# Swapping side chains on a minibinder for a Plebeiobacterium dehydratase

The target is 3-hydroxyacyl-[acyl-carrier-protein] dehydratase from Plebeiobacterium, possibly a single domain of it.

Target sequence: MLLNDFFTYKVIDKAEGVWTLELTFNASHDIYKGHFPGLPVTPGICQVQMVQEIISNELNEAYRLKSARDIKFLNFIDPSKTPGLQLQLTIKQKEEETLAVSALMKNDEVNFLKMRSVFSK

Starting minibinder: SEEAYRKYKREKVKEVLKTVKKFDAKSVFFVFLKLQPPKTAKTKEKLYLEDPSIVEVYFDLLKKKYGPKNRKKIIEEFANLFYPV

Co-folded model of the target and the binder:
């Protein structure tokens, strides 16, 4: 589990299926010792898993990625140089156990992750 | 430079994925498990990689995008799961 170890987050706004969150990385996390010594780069798989964990934590249910139309890694994340990193989630319930989720991870200058996906219990 | 080191790690992922005999999601995930840091690295990356769903979904997405026979393009873009550009 990455939450409260690799990263923390704060909910800025939750309006009608659009969540805006502020993300904070633990730049001292042991993952960065192997990825990479002297050059911390947040792994793409960790970015996707953060989205999954946030959804599950906020909804108090175990959601997992089931499919995706698109997952794009647009810029690398240096956890020590990326203040004010935001995650915007647009969430729509499709069926009783599935969510359509669009995720945008960004700062004021660039986008890091875009994904259009389906999560389910 | 940091760019050069990142490119080196991407090439290493691509080199290992080229050794996969059956080019399907299960085989790619198994080869990816072998790319993990050695046991002496006390990382939590193992936790993410014991659940194959993210890897399998991304691999299937790339197969749809490029067709299942475009192995070179699929491998090239799969590296972004670990080392986005």

All structures and effects described here were predicted by computation, and none was measured.

## Q36Y

Q36Y, in a binder loop, sent computed binding sharply up. Glutamine had no lasting contact, and tyrosine only grazed the target's Gly34 and His35, so the gain may have come from an accompanying shift in pose. Binder helix 1 picked up the target's Phe36, Val41 and Phe76 through Tyr8, Tyr5 and Glu2, while binder Tyr48 lost its contacts. This variant became the current lead.

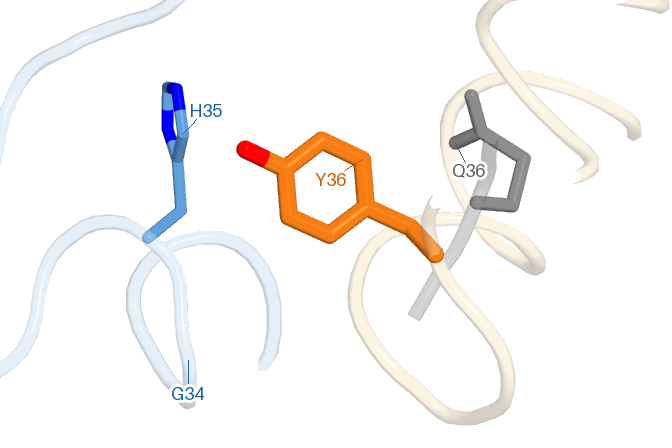
Q36Y near target Gly34 and His35, with the old side chain gray, the new one orange and target residues blue. Throughout, dashed lines are the polar contacts of just the one model drawn; the description keeps to bonds found in a majority of the models.

## L47K and L81N

L47K in helix 3 and L81N in helix 5 were together predicted to weaken binding. Lysine lost leucine's contacts with the target's Leu2, Ile45 and Gln49. As the pose moved, Asn81 kept a backbone hydrogen bond to target Gly44 and met Phe73, but lost both packing and a backbone bond with Ile45. Stripping two leucines from that hydrophobic residue was probably costly.

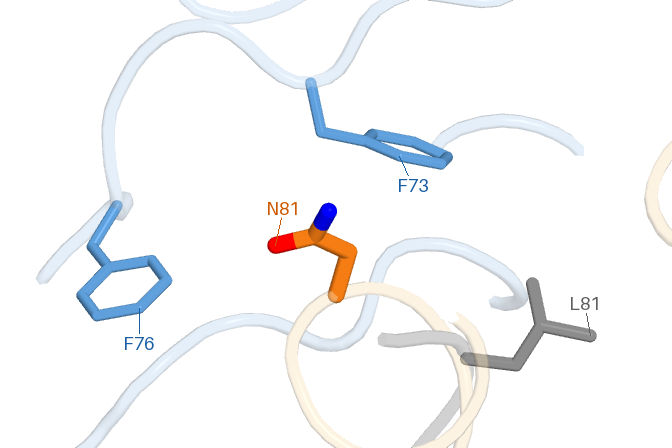
L81N with target Phe73 and Phe76, the old binder laid onto the new pose.

## N80F and L81A

Computed binding fell steeply with N80F and L81A, neighbors in helix 5. Asn80 had made a backbone hydrogen bond to target Gly44 and rested against Phe73, whereas phenylalanine found no stable partner. Ala81, like asparagine before it, traded target Ile45 for Phe73. Either swap may have unsettled this backbone pairing.

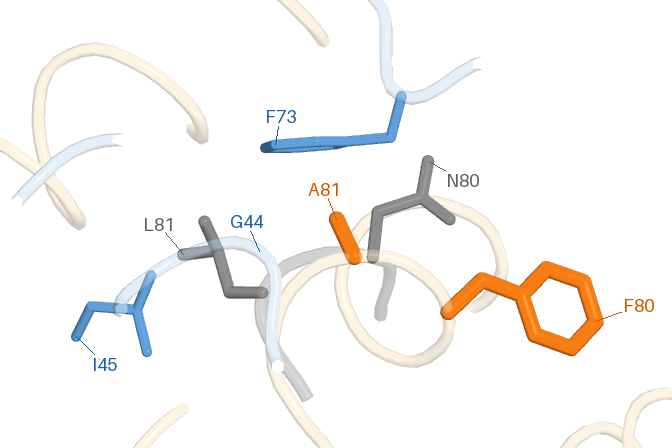
L81A and N80F with target Gly44, Ile45 and Phe73.

## I54Q and P84V

Pairing I54Q in helix 4 with P84V in the binder's tail lowered computed binding. Gln54 kept isoleucine's contacts with target Val48, Gln49 and Leu65, adding hydrogen bonds to Gln49 and Gln52. Val84 exchanged target Val41 for Phe73, and binder Val85 lost contacts. The new bonds may not have repaid the cost of burying a polar group or losing proline's rigidity.

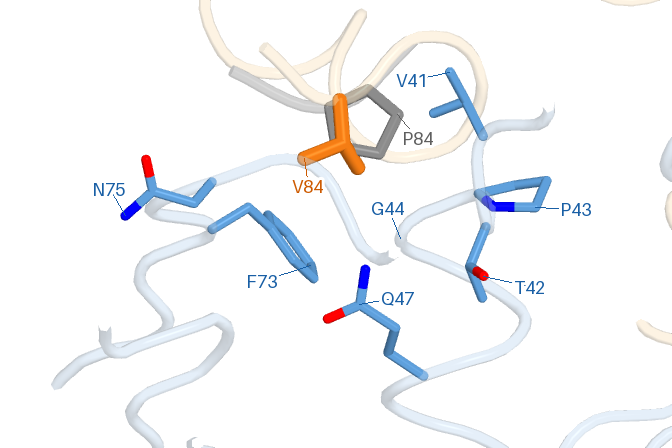
P84V among target Val41, Pro43, Phe73 and nearby residues.

## L61A

L61A, in helix 4, left computed binding about level, and the current lead stayed. Leucine had lain along the target strand from Ala68 to Ile71, while alanine just brushed Ala68. That broad contact apparently contributed little.

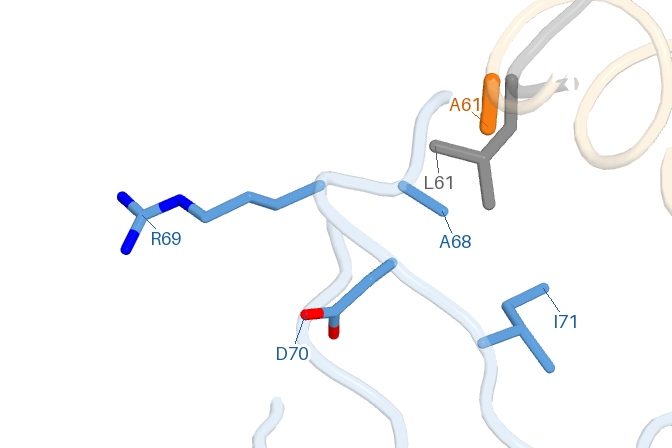
L61A beside target Ala68, Arg69, Asp70 and Ile71.

## S53F

S53F, also in helix 4, was predicted to weaken binding greatly. Serine had sat lightly against target Gln52, Arg64 and Leu65. Phenylalanine ended up at Phe76 instead, in an altered pose where helix 1 lost contacts with target Phe36, Val41 and Phe76. The ring probably did not fit in serine's place.

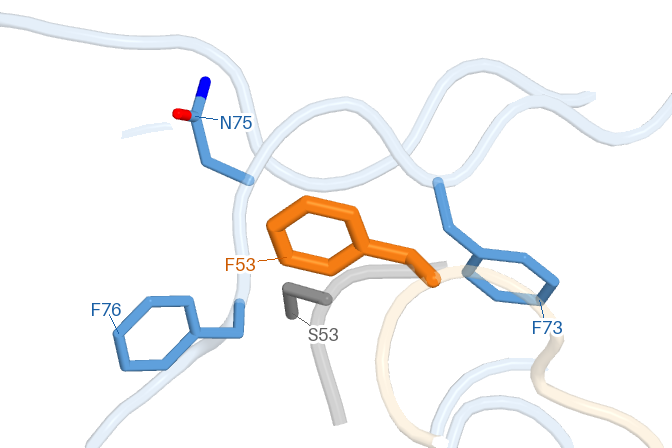
S53F with target Phe73, Asn75 and Phe76, the old binder laid onto the new pose.

## L47F and I54F

With L47F and I54F, computed binding dropped heavily. Binder Phe47 kept only target Leu2, losing Ile45 and Gln49. Phe54 left Gln49 but reached target Ile45, Ile71 and Phe73, while binder Lys44 came away from target Pro43, and Asp51 from Arg64. The extra bulk may have pried neighboring contacts apart.

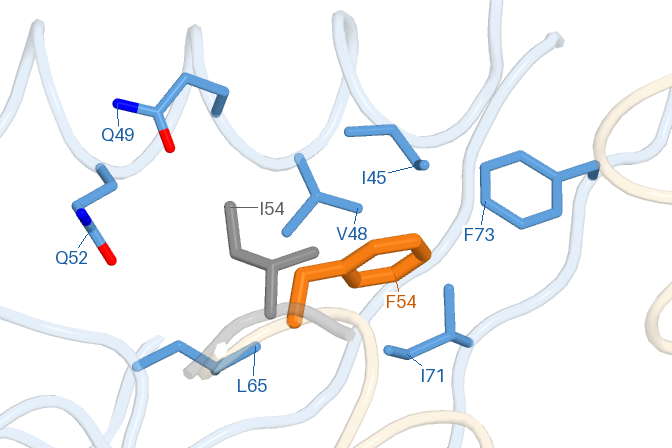
I54F among target Ile45, Val48, Leu65, Ile71, Phe73 and nearby residues.

## E2Q and Y36F

E2Q in helix 1 and Y36F in the loop were predicted to weaken binding severely. Glu2 had touched target Phe76, and Tyr36 had skimmed Gly34 and His35. The variant could not be placed reliably on the target, so contacts cannot explain why removing a charge and a hydroxyl had this effect.

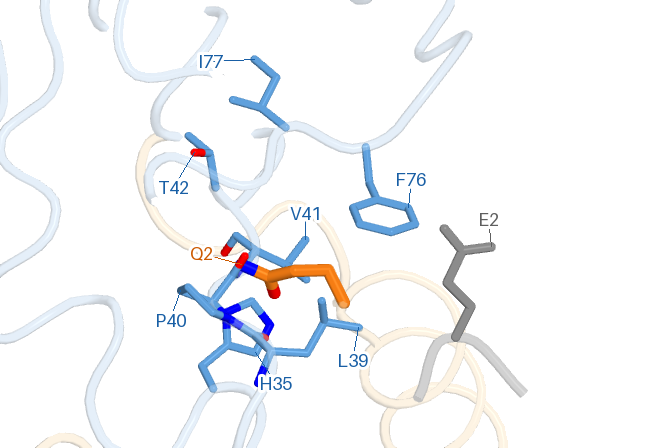
E2Q near target Leu39, Val41 and Phe76, the variant laid onto the earlier pose.

## K44R and N80H

Computed binding hardly moved with K44R in helix 3 and N80H in helix 5. Arginine kept lysine's charge and its contact with target Pro43, adding Ile31. Histidine preserved asparagine's backbone bond to target Gly44 and its Phe73 contact, so both swaps seemed to fill the old roles. Neither was kept.

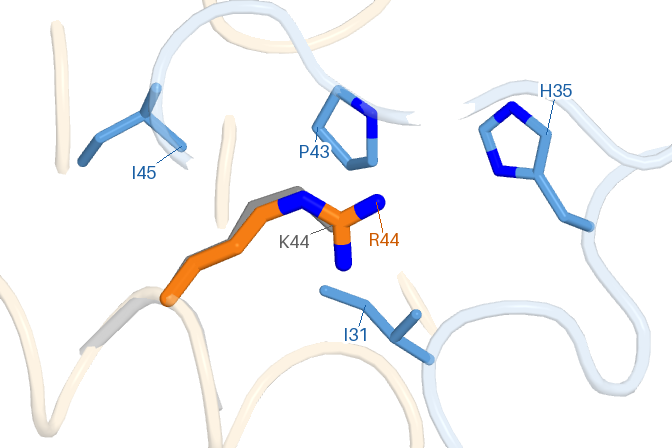
K44R with target Ile31, His35, Pro43 and Ile45.

## E2V and K44F

E2V and K44F together raised computed binding. Valine sat against target Phe76, as glutamate had. Where lysine had reached only target Pro43, phenylalanine also covered Ile45 and Cys46, although binder Leu47 lost some packing. Uncharged side chains plausibly suited these two nonpolar patches better, but the credit cannot be divided. Both swaps joined Q36Y in the current lead.

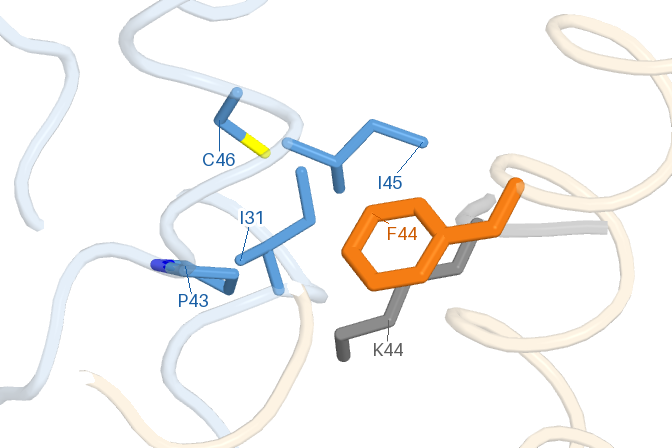
K44F with target Ile31, Pro43, Ile45 and Cys46.

## L61P and V85L

L61P, with V85L at the binder's C-terminus, made no real difference to computed binding. Proline gave up the target's Ala68 to Ile71 stretch, echoing the alanine variant. Leu85 added target Phe73 and Leu74 to valine's Asn75 and Phe76. Either both changes mattered little or they offset each other.

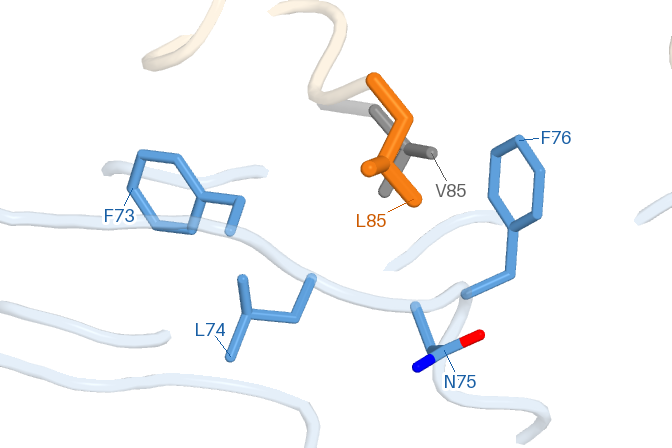
V85L with target Phe73, Leu74, Asn75 and Phe76.

## V2L

Predicted binding held steady with V2L. The longer side chain leaned on target Phe76 just as valine had, suggesting that either aliphatic residue could serve at this end of helix 1. The current lead kept valine.

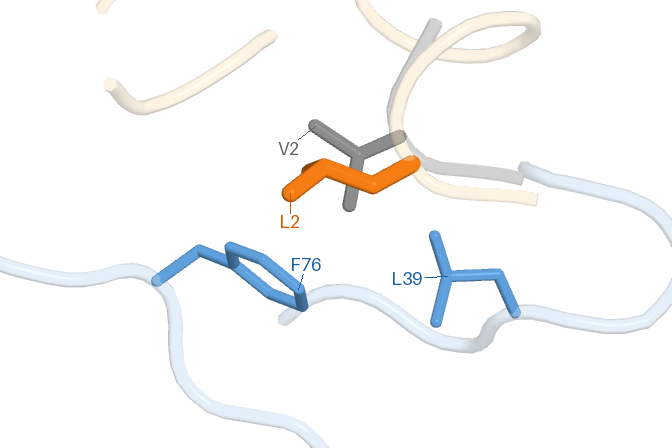
V2L near target Leu39 and Phe76.

## F44H

F44H left computed binding essentially unchanged. Histidine's smaller, more polar ring still covered target Pro43 and Ile45 but no longer reached Cys46, a contact that therefore looked dispensable.

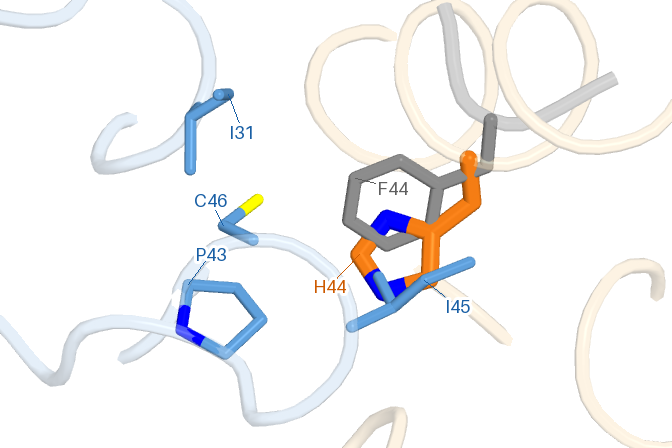
F44H with target Ile31, Pro43, Ile45 and Cys46.

## F44L

F44L was predicted to bind about as well as the current lead. Leucine likewise held target Pro43 and Ile45 without Cys46, so an aromatic ring did not seem necessary. Phenylalanine stayed in place.

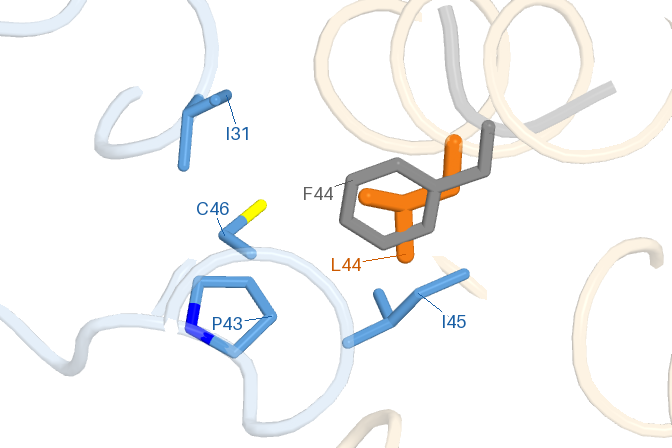
F44L with target Ile31, Pro43, Ile45 and Cys46.

## V55H

Computed binding went down with V55H in helix 4. Valine had only skirted target Ile45, and histidine pressed against it more fully. Meanwhile binder Phe29 lost Ile45, and Thr40 and Phe44 lost contacts too. A larger, polar ring may have crowded this hydrophobic spot.

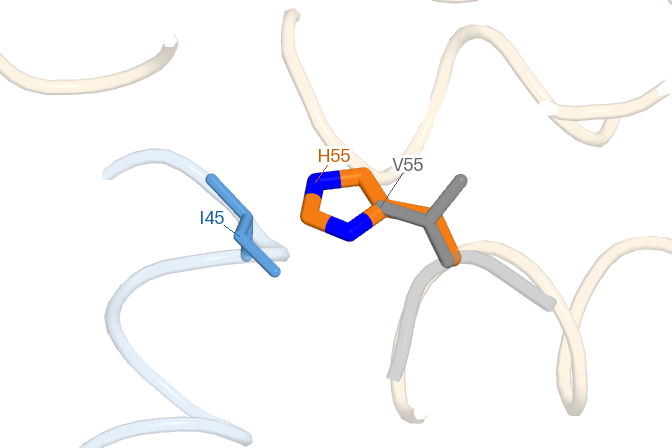
V55H beside target Ile45.

## A4V and P84M

A4V in helix 1 and P84M in the tail were predicted to weaken binding. Val4 retained alanine's contact with target Phe36. Methionine traded target Pro43 for Phe76, and binder Tyr36 and Tyr83 lost interactions with target His35. Both variants lacking Pro84 had now lost ground, hinting that its rigidity helped, though each carried a second swap.

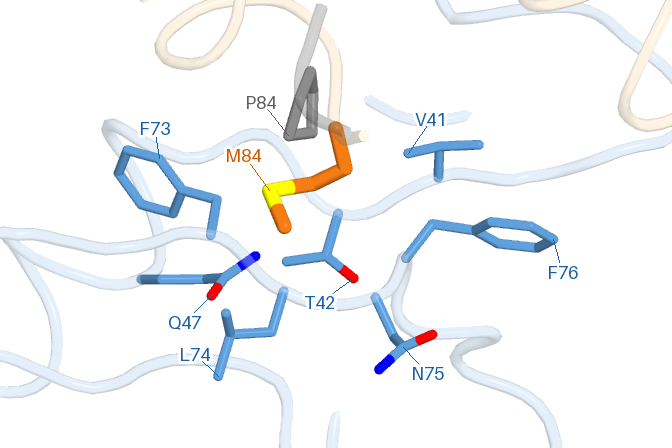
P84M among target Val41, Phe73, Phe76 and nearby residues.

## Y8A and Y36L

Y8A in helix 1, combined with Y36L, had little effect on computed binding. Alanine still reached target Phe36 without a ring. In the current lead, Tyr36 lay against target His35 and hydrogen-bonded to it, while leucine made only glancing contact. Binder Thr40 moved onto His35, perhaps compensating. The swaps were not retained.

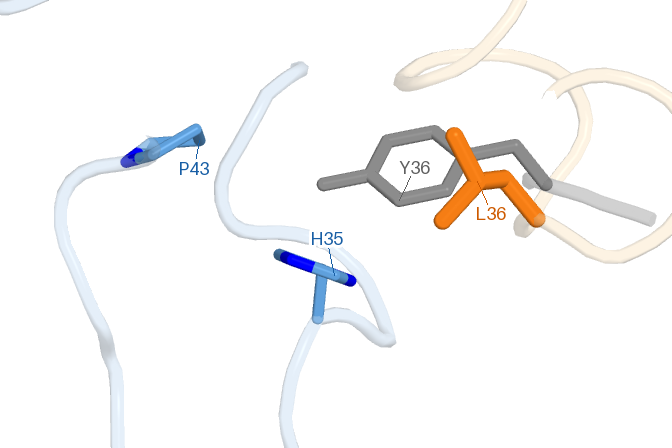
Y36L near target His35 and Pro43.

## Y8F and Y36Q

Computed binding stayed much the same with Y8F and Y36Q. Phe8 met target Phe36 without tyrosine's hydroxyl, and Gln36 kept the hydrogen bond to target His35 but not the packing. Since this restored the original glutamine, Tyr36 apparently mattered less in this background than when first introduced. The current lead stood.

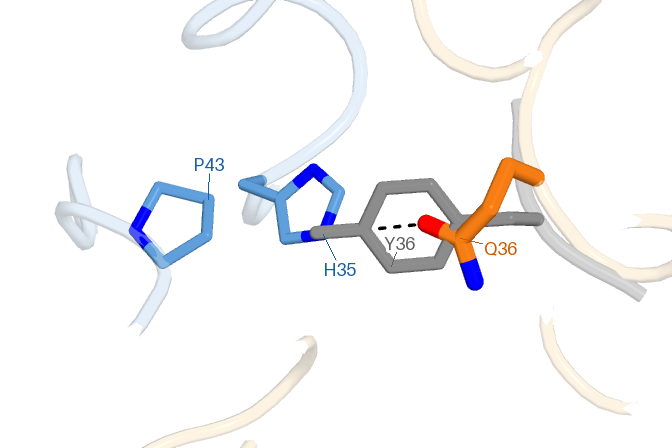
Y36Q near target His35 and Pro43.

## D51N and L81N

D51N, in the loop before helix 4, and L81N together produced a large fall in computed binding. Asn51 kept aspartate's hydrogen bond to target Gln52 but, being neutral, lost the salt bridge to Arg64. Asn81 again lost its packing and backbone bond with target Ile45. Either loss could have been responsible.

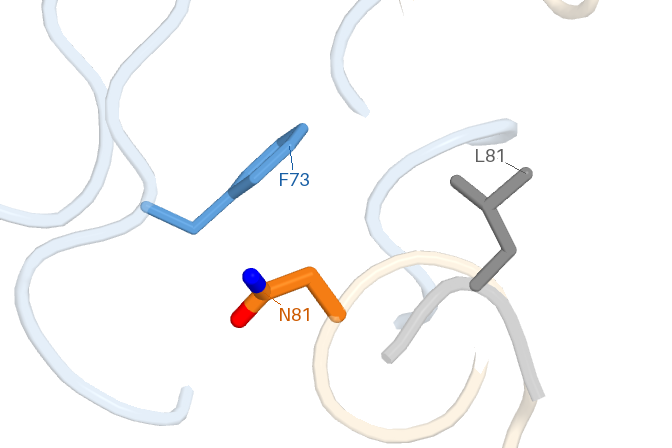
L81N with target Phe73, the old binder laid onto the new pose.

## The final design

The best design overall carried Q36Y, E2V and K44F. It was predicted to bind far more strongly than the start, with a confidently modelled interface.

Final sequence: SVEAYRKYKREKVKEVLKTVKKFDAKSVFFVFLKLYPPKTAKTFEKLYLEDPSIVEVYFDLLKKKYGPKNRKKIIEEFANLFYPV

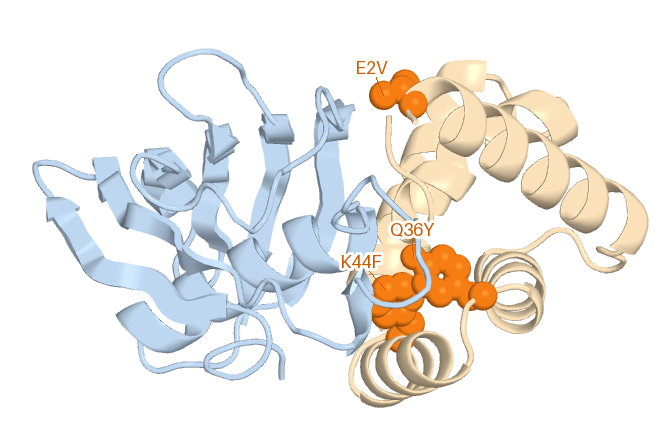
The final complex, with the target pale blue, the binder pale orange and changed side chains as orange spheres.

## What this target wants

The predictions favor nonpolar cover around the target's Pro43 and Ile45. Binder position 44 did equally well with phenylalanine, leucine or histidine. Leu81 packed against Ile45 and, with Asn80, supplied backbone hydrogen bonds to the Gly44–Ile45 segment. Every variant replacing Leu81, Leu47, Ile54 or Pro84 lowered computed binding, although always with two swaps at once, so the cautious choice is to keep them all.

Helix 1 covered target Phe36, Val41 and Phe76, with Tyr5 touching all three and valine or leucine suiting position 2. The models also favor keeping an acid at 51 opposite target Arg64. Tyr36, beside target His35, brought the largest predicted gain but later appeared replaceable, and positions 8 and 61 were forgiving.

The predictions argue against large rings at 53 and 55, and probably at 47, 54 and 80. Side chains that gained contacts of their own often came with losses among their neighbors.